Scientist: The site on this cystatin domain-containing protein from Plesiomonas shigelloides mixes greasy side chains with polar ones and with stretches of loop backbone. A binder has to cover such a surface while compensating any polar group that it cuts off from water.

The target sequence is: MKKMLMVAALCAGLSGVSLSSYAAPAQKPLMGGWSAAEVTPQAKQAAEFAFKASNVSSKLDKVIAVQQQVVSGMNYKVIYQLADGSRWQAQVYRALDGHEELHALNRIPANQ

The starting minibinder, 63 residues long, is: SMSIGERAAKEIFKQIKKLEKKGPKESKKAYKVQKLYQELYENGLNNDEKAAKIKEKVLDILS

Predicted complex (target, then binder):
């Protein structure tokens, strides 16, 4: 009943927002795993960095969700919304010295 | 030049990696140290007193 067990564990992943939190089977995060986090000033800075790097002609409206991963520094996965209503997912590394690197950037389709 | 908080963060991250190598048996200890690393990263990189206190707490956990 292997396929039915997979369905019983997980029916659908979150679309472009399936930020590593979709776990089949459900596993406790290990050290360095991704975990849900508050919208801290550092997470907002990561979203702002990704927005600026996107060159989208709009304004950052809000940060919707944050995941973080402990590295030497911090990795962020953020979902943010722009004033035009579009939603985006970004992965941003922030080093201990404060520099940021954009590691992934995707627009979330409106039907997701 | 690194601040006291940056040096402490690098040292604590090394300890997290050592705990990872020991596997799931150290998960409780590793979680505590990761939470302290997060506090240091968020609040202690520019605050020498907080950084020193956080490093002391980590050393106590590891002792």
């Amino acid at each position: 009943m292997k396929k039915m067990l997979m369905v019983a564990a997980l029916c659908a992943g979150l679309s472009g927002v399936s930020l590593s939190s979709y776990a089949a089977p459900a596993q406790k995060p290990l050290m360095g795993g991704w975990s849900a986090a508050e919208v801290t000033p550092q997470a907002k800075q990561a979203a702002e960095f990704a927005f600026k790097a996107s060159n989208v002609s709009s304004k950052l409206d809000k940060v919707i969700a944050v995941q973080q991963q402990v590295v030497s520094g911090m990795n962020y996965k953020v979902i943010y919304q722009l004033a035009d209503g579009s939603r985006w997912q970004a992965q941003v590394y922030r080093a201990l010295d404060g520099h940021e690197e954009l590691h992934a950037l995707n627009r979330i389709p409106a039907n997701q | 030049s690194m601040s006291i908080g940056e040096r402490a963060a690098k040292e604590i991250f090394k300890q997290i990696k050592k705990l990872e190598k020991k596997g799931p048996k150290e998960s409780k200890k590793a979680y505590k140290v990761q939470k302290l690393y997060q506090e240091l990263y968020e609040n202690g990189l520019n605050n020498d007193e907080k950084a020193a206190k956080i490093k002391e707490k980590v050393l106590d956990i590891l002792s």

Colleague: The structures here are computed models, so every effect on binding is a prediction rather than a measurement.

Scientist: I will call the best design so far the parent. How does F13E compare with the starting parent in affinity?

Colleague: Its predicted affinity falls short. The mutation replaces aromatic Phe13, in the binder's first helix, with a charged side chain. Neither design can be placed reliably on the target, so contacts cannot explain the drop.

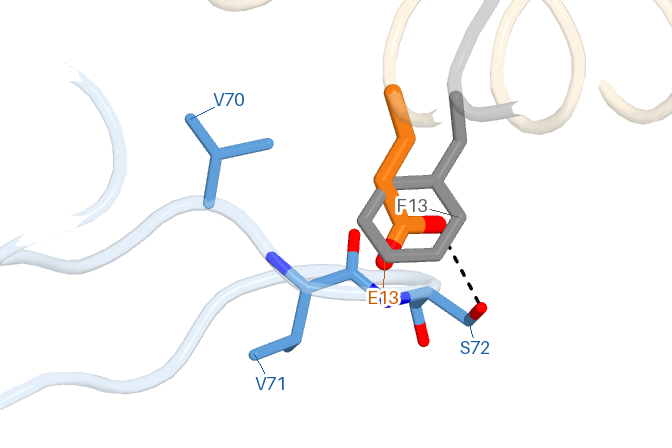
F13E is shown with the old side chain in gray, the new one in orange, and target Val70, Val71 and Ser72 in blue. These views use one predicted model apiece and draw its polar contacts as dashes; only those that persist from model to model count as bonds in the text.

Scientist: Does F13D make the association less stable?

Colleague: No, predicted stability is about the same, and the parent stays. Aspartate carries glutamate's charge on a shorter side chain, but with the binding geometry still uncertain, I cannot say why they differ.

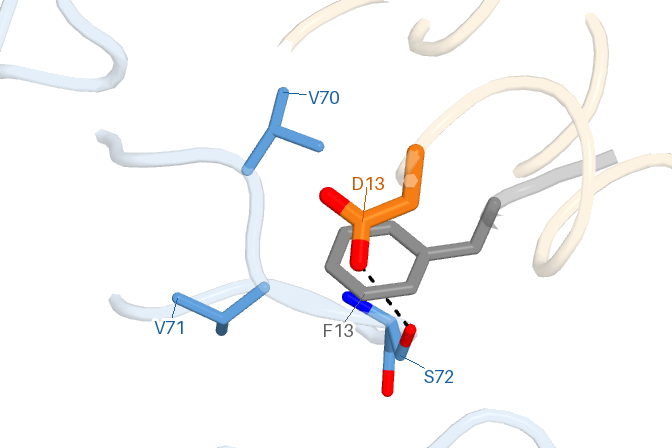
F13D is shown with target Val70, Val71 and Ser72.

Scientist: Does Y37F make a better or a worse binder?

Colleague: A worse one, by prediction. Binder Tyr37, in the second helix, keeps its ring and loses its hydroxyl. That suggests the hydroxyl is useful, although neither model is dependable enough to identify a partner.

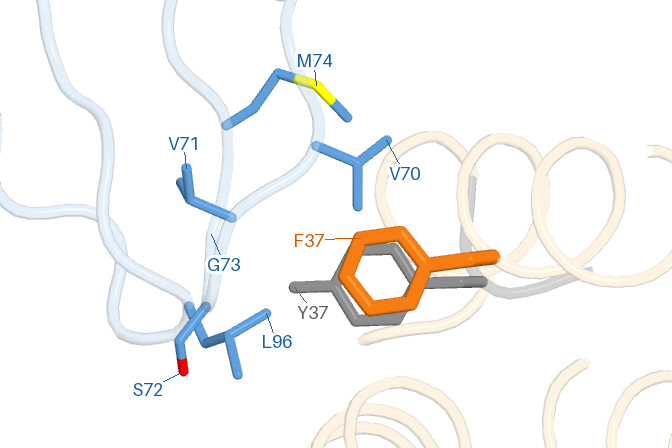
Y37F is shown with target Val70, Val71, Gly73 and Met74.

Scientist: How does F13I measure up to the parent?

Colleague: It is predicted to bind less well. Isoleucine keeps binder position 13 hydrophobic but swaps a flat ring for a branched chain. Greasiness alone seems insufficient, though there is no trustworthy binding geometry to check that against.

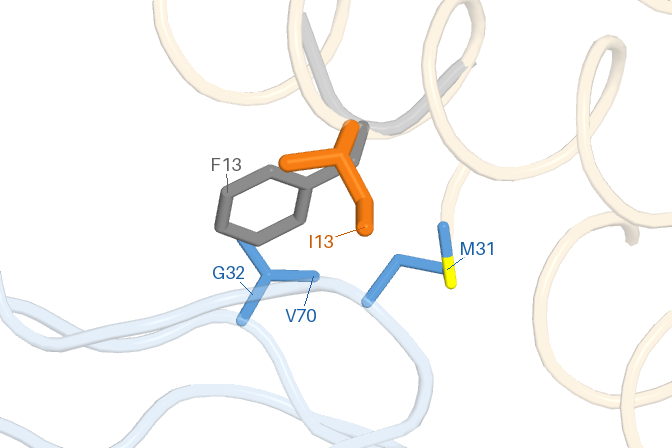
F13I is shown with target Met31, Gly32 and Val70, with the old binder laid onto the new pose.

Scientist: Does L19V+Y41D destabilize the complex?

Colleague: Yes, it is expected to be less stable. The binder's Leu19, in the first helix, becomes a valine, which suits helices less, and Tyr41, in the second, becomes a small acid. Either could be responsible, and the placement remains unresolved.

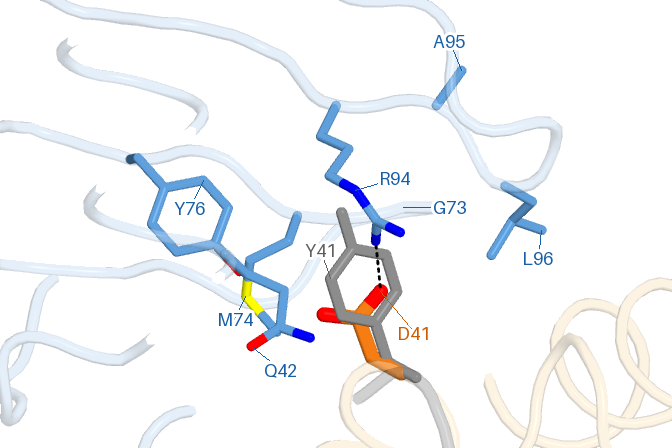
Y41D is shown with target Gly73, Met74, Arg94 and Leu96.

Scientist: Is the binder better or worse with A30Y?

Colleague: Better, as predicted, and this design becomes the parent. The binder now has a well-defined position on the target. Its new Tyr30, in the second helix, lies against target Met31 and hydrogen-bonds to the backbone of target Gly32. Tyrosine probably suits this loop because it offers both a broad face and a polar tip, which alanine lacks.

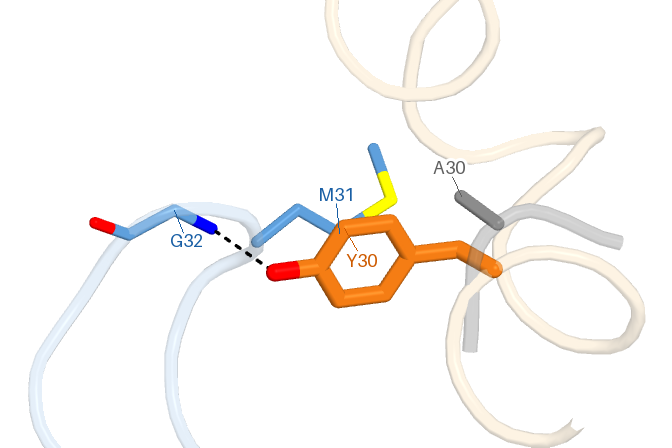
A30Y is shown with target Met31 and Gly32.

Scientist: How does S27A compare with this new parent?

Colleague: It falls short in predicted affinity. Binder Ser27, in the second helix, only grazes target Met31, yet with alanine the binder's placement becomes uncertain. So faint a contact does not explain the loss.

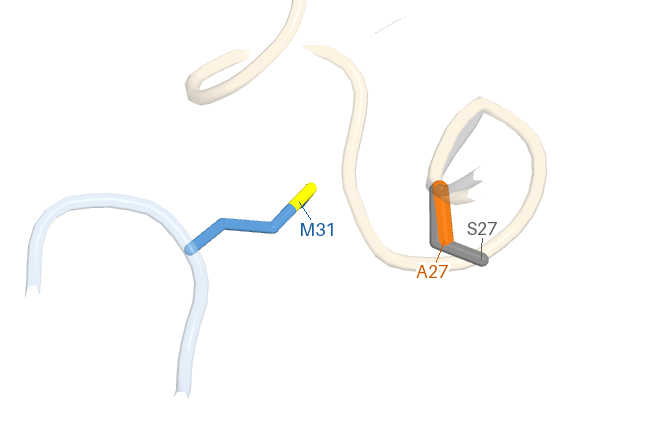
S27A is shown with target Met31, with the variant laid onto the parent's pose.

Scientist: Does L45K make the association less stable?

Colleague: Yes, far less stable in the prediction. Leu45, in a binder loop, brushes target Leu96, and the lysine design has no reliable binding geometry. A charge may be unwelcome beside that leucine, though the original contact is small for so large an effect.

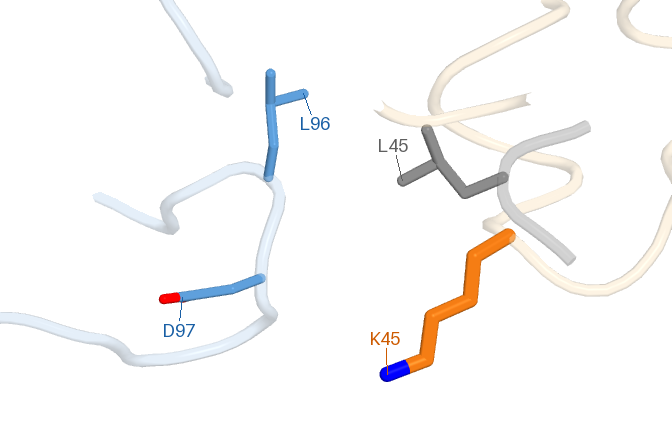
L45K is shown with target Leu96 and Asp97, with the variant laid onto the parent's pose.

Scientist: Would you expect a better or a worse binder from E20F+Y41Q?

Colleague: A far worse one is predicted. In the parent, Glu20 of the first helix rests on target Met31 and hydrogen-bonds to the Gly32 backbone. Binder Tyr41 fits against target Gln42, Gly73, Met74, Tyr76 and Leu96. Phenylalanine's side chain cannot make that hydrogen bond, glutamine lacks the broad ring, and the complex is no longer well defined. I cannot divide the cost between them.

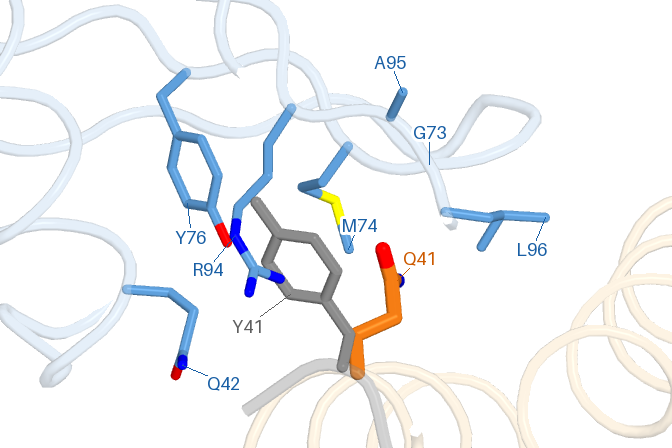
Y41Q is shown with target Gln42, Gly73, Met74, Tyr76 and Leu96.

Scientist: Where does Y37M stand against the parent?

Colleague: Far below it in predicted affinity. Binder Tyr37 sits against target Val70 and Met74 while hydrogen-bonding to the backbone of Val71 and Gly73. With methionine, no dependable arrangement emerges. Since phenylalanine also fares worse in the starting design, I infer that this spot needs the hydroxyl as well as hydrophobic bulk.

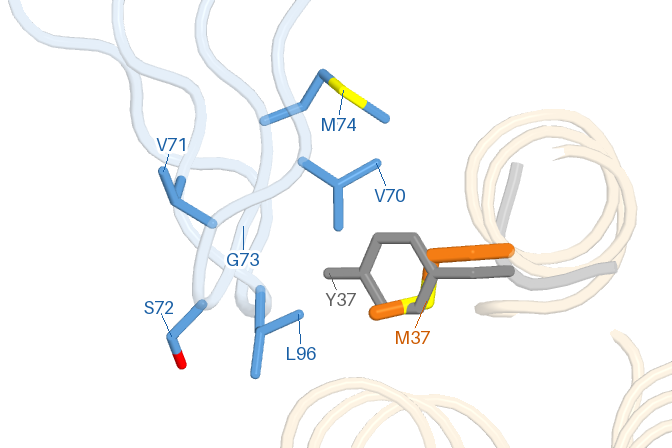
Y37M is shown with target Val70, Val71, Gly73 and Met74.

Scientist: Does I16W+Q38V loosen the association?

Colleague: No, it is predicted to become far more stable, and both mutations pass into the parent. In the binder's first helix, Ile16 scarcely reaches target Val70, whereas Trp16 presses against it. In the second, Gln38 gives up a hydrogen bond to target Gln68, and Val38 lightly touches Gln68, Val70 and Met74. Binder Tyr41 also gains a hydrogen bond to target Arg94 and loses its packing against Tyr76. More nonpolar surface around Val70 may help, but this design alone cannot say which mutation matters.

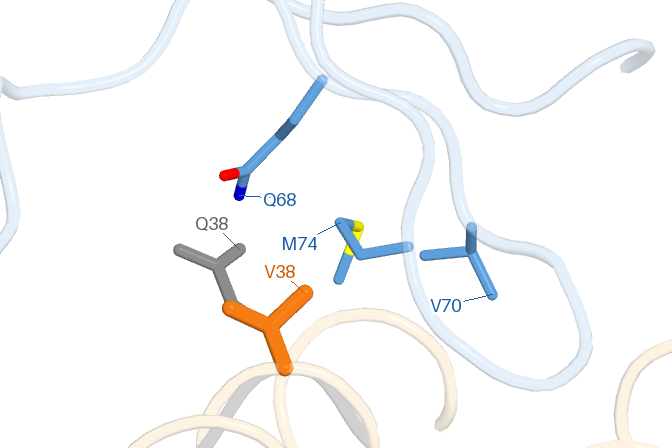
Q38V is shown with target Gln68, Val70 and Met74, with the old binder laid onto the new pose.

Scientist: Does Y30A+Y41L give a better or a worse binder?

Colleague: A far worse one, according to the prediction. In this parent, Tyr30 only skims target Met31 and Gly32. Binder Tyr41 contacts target Gln42, Gly73, Met74, Arg94 and Leu96, and hydrogen-bonds to the backbone and side chain of Arg94. Without both tyrosines, the placement is uncertain. Tyr41 has more to lose, but the effects are not separated here.

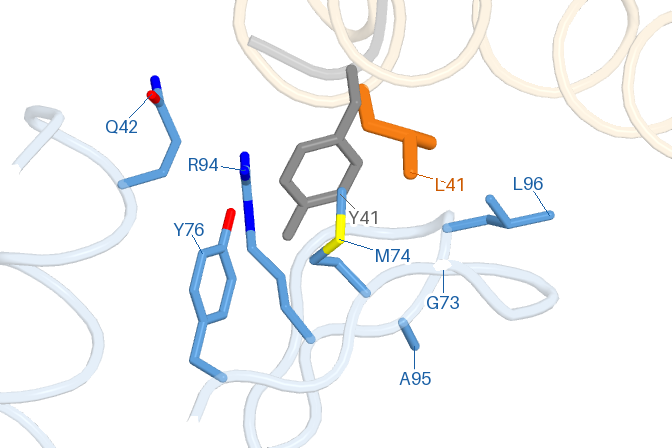
Y41L is shown with target Gln42, Gly73, Met74, Arg94 and Leu96.

Scientist: How does E6Q compare in affinity?

Colleague: It is predicted to outperform the parent, and takes its place. Binder Glu6, in the first helix, already lies against target Leu96. Gln6 keeps that contact and adds a hydrogen bond to the Leu96 backbone. The likely advantage is that an amide can donate a hydrogen bond, unlike a carboxylate, and brings no charge to the leucine's surface.

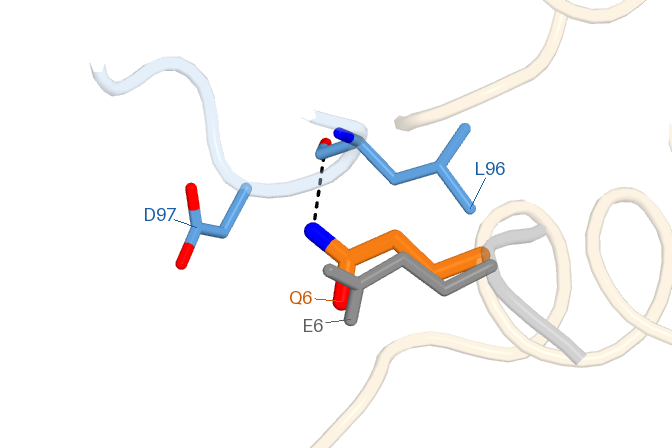
E6Q is shown with target Leu96 and Asp97.

Scientist: Is the complex less stable with E20T+E42K?

Colleague: Yes, its computed stability is far lower. Binder Glu20 now only brushes target Met31 and Gly32, and threonine retains just the touch on Met31. In the second helix, binder Glu42 packs against target Gln42 and hydrogen-bonds to it through its own backbone, while lysine keeps only the bond. Elsewhere, binder Tyr31 loses its hydrogen bond to the target's Met31 backbone, and Tyr37 its packing on target Met74. The interface seems to shift, and either mutation could be the cause.

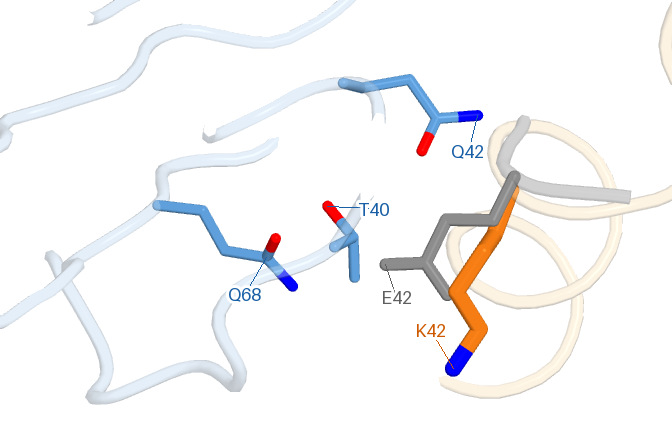
E42K is shown with target Thr40, Gln42 and Gln68.

Scientist: Does Q34I improve the binder or worsen it?

Colleague: It greatly worsens predicted binding. Binder Gln34, in the second helix, rests on target Val70, and so does isoleucine, so the local contact does not explain it. Binder Trp16 gains contact with target Gly32, but Tyr31 loses its bond to the target's Met31 backbone, and Tyr37 and Tyr41 lose packing on target Met74 and Arg94, respectively. Perhaps the branched side chain changes how the helix sits.

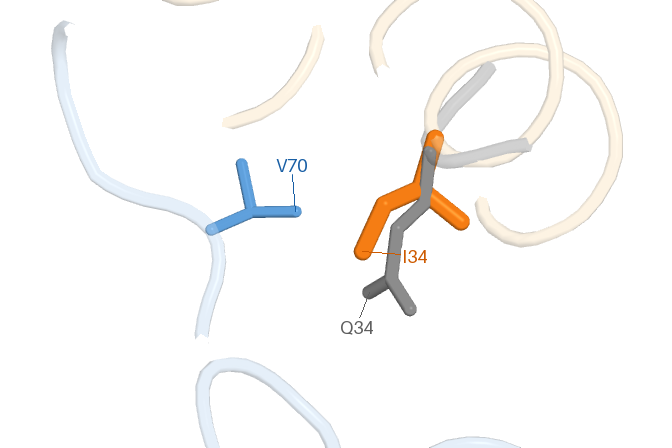
Q34I is shown with target Val70.

Scientist: How does W16I fare against the parent?

Colleague: It matches it closely in predicted affinity, and the parent keeps Trp16. Isoleucine makes only glancing contact with target Val70. Binder Tyr41 regains packing on target Tyr76, while Tyr31 loses its bond to the target's Met31 backbone. The large ring appears dispensable, which points to Val38 as the main source of the gain from I16W+Q38V.

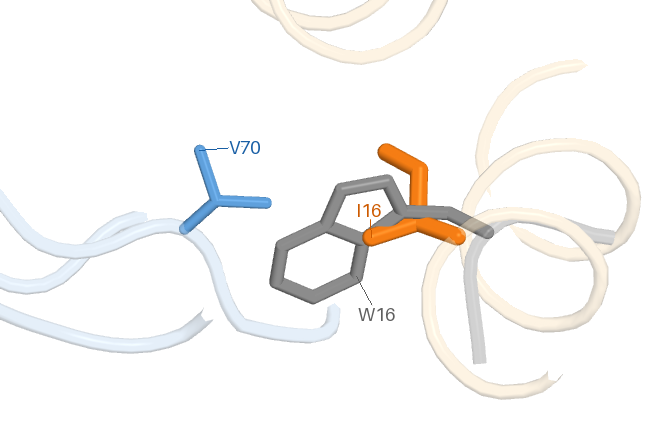
W16I is shown with target Val70.

Scientist: Does Y41L+E42Q make the association less stable?

Colleague: Yes, far less stable as modelled. Binder Leu41 still meets target Gly73 and Met74, but lacks tyrosine's packing on Arg94 and Leu96 and its hydrogen bond to the Arg94 backbone. Glutamine at binder position 42 preserves glutamate's contacts with the target's own Gln42. Further off, binder Tyr30 loses packing on target Met31, Tyr31 its bond to that residue's backbone, and Tyr37 its packing on target Met74. The contacts cast suspicion on Y41L, though no design isolates it.

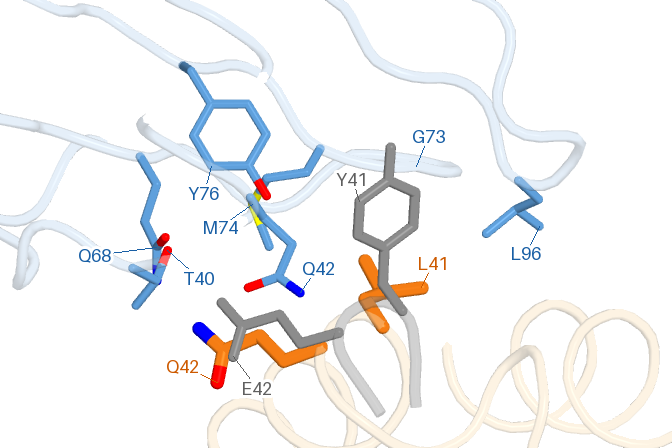
Y41L+E42Q is shown with target Gln42, Gly73, Met74 and Leu96.

Scientist: In the present parent, does F13D make a better or a worse binder?

Colleague: A far worse one, by prediction. Binder Phe13 covers target Val70, Val71 and Ser72, and with aspartate the binder has no settled position. A small charged group is probably a poor cover for valines. The same mutation makes little difference in the starting design, perhaps because there is no well-defined interface there to disrupt.

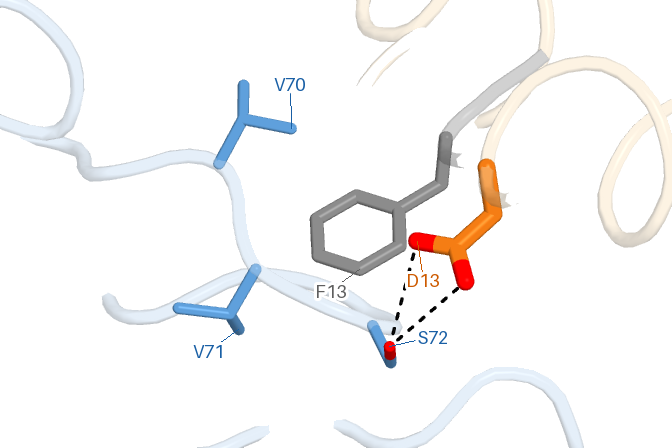
F13D is shown with target Val70, Val71 and Ser72.

Scientist: Which design is best overall?

Colleague: The one carrying E6Q+I16W+A30Y+Q38V. It is predicted to bind far better than the start, and its interface is modelled with confidence.

Its sequence is: SMSIGQRAAKEIFKQWKKLEKKGPKESKKYYKVQKLYVELYENGLNNDEKAAKIKEKVLDILS

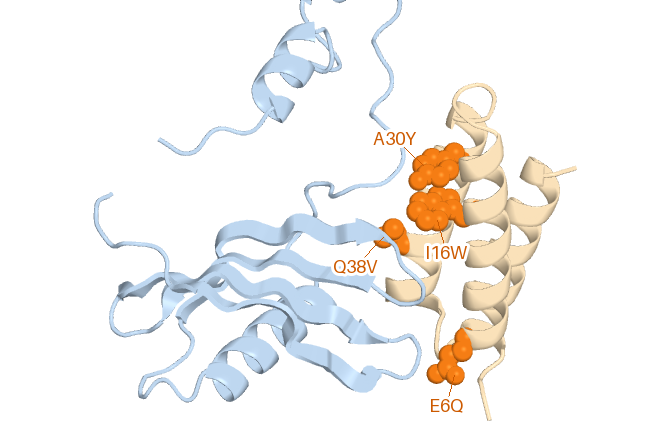
The whole final complex is shown with the target in pale blue, the binder in pale orange, and the side chains changed by E6Q+I16W+A30Y+Q38V as orange spheres.

Scientist: What does this target want from a binder?

Colleague: The predictions favor aromatic side chains over its hydrophobic residues, together with hydrogen bonds to its backbone. Binder Phe13 covers target Val70 and Val71. Tyr37 and Tyr41 both meet target Met74, with the former bonding to the target backbone at Val71 and Gly73 and the latter at Arg94. Binder Tyr30 and Tyr31 hold the loop around target Met31 in the same way, although Tyr31 is never varied.

Around that core, they favor a neutral amide at binder position 6 and leucine at 45, both beside target Leu96. They also favor serine at 27, glutamine at 34 and probably a small nonpolar residue at 38, while position 16 accepts tryptophan or isoleucine. They disfavor an acid at 13, lysine at 45, isoleucine at 34 and loss of the hydroxyl at 37. Replacing binder Glu20, Tyr41 or Glu42 also looks risky, though that evidence comes only from paired mutations.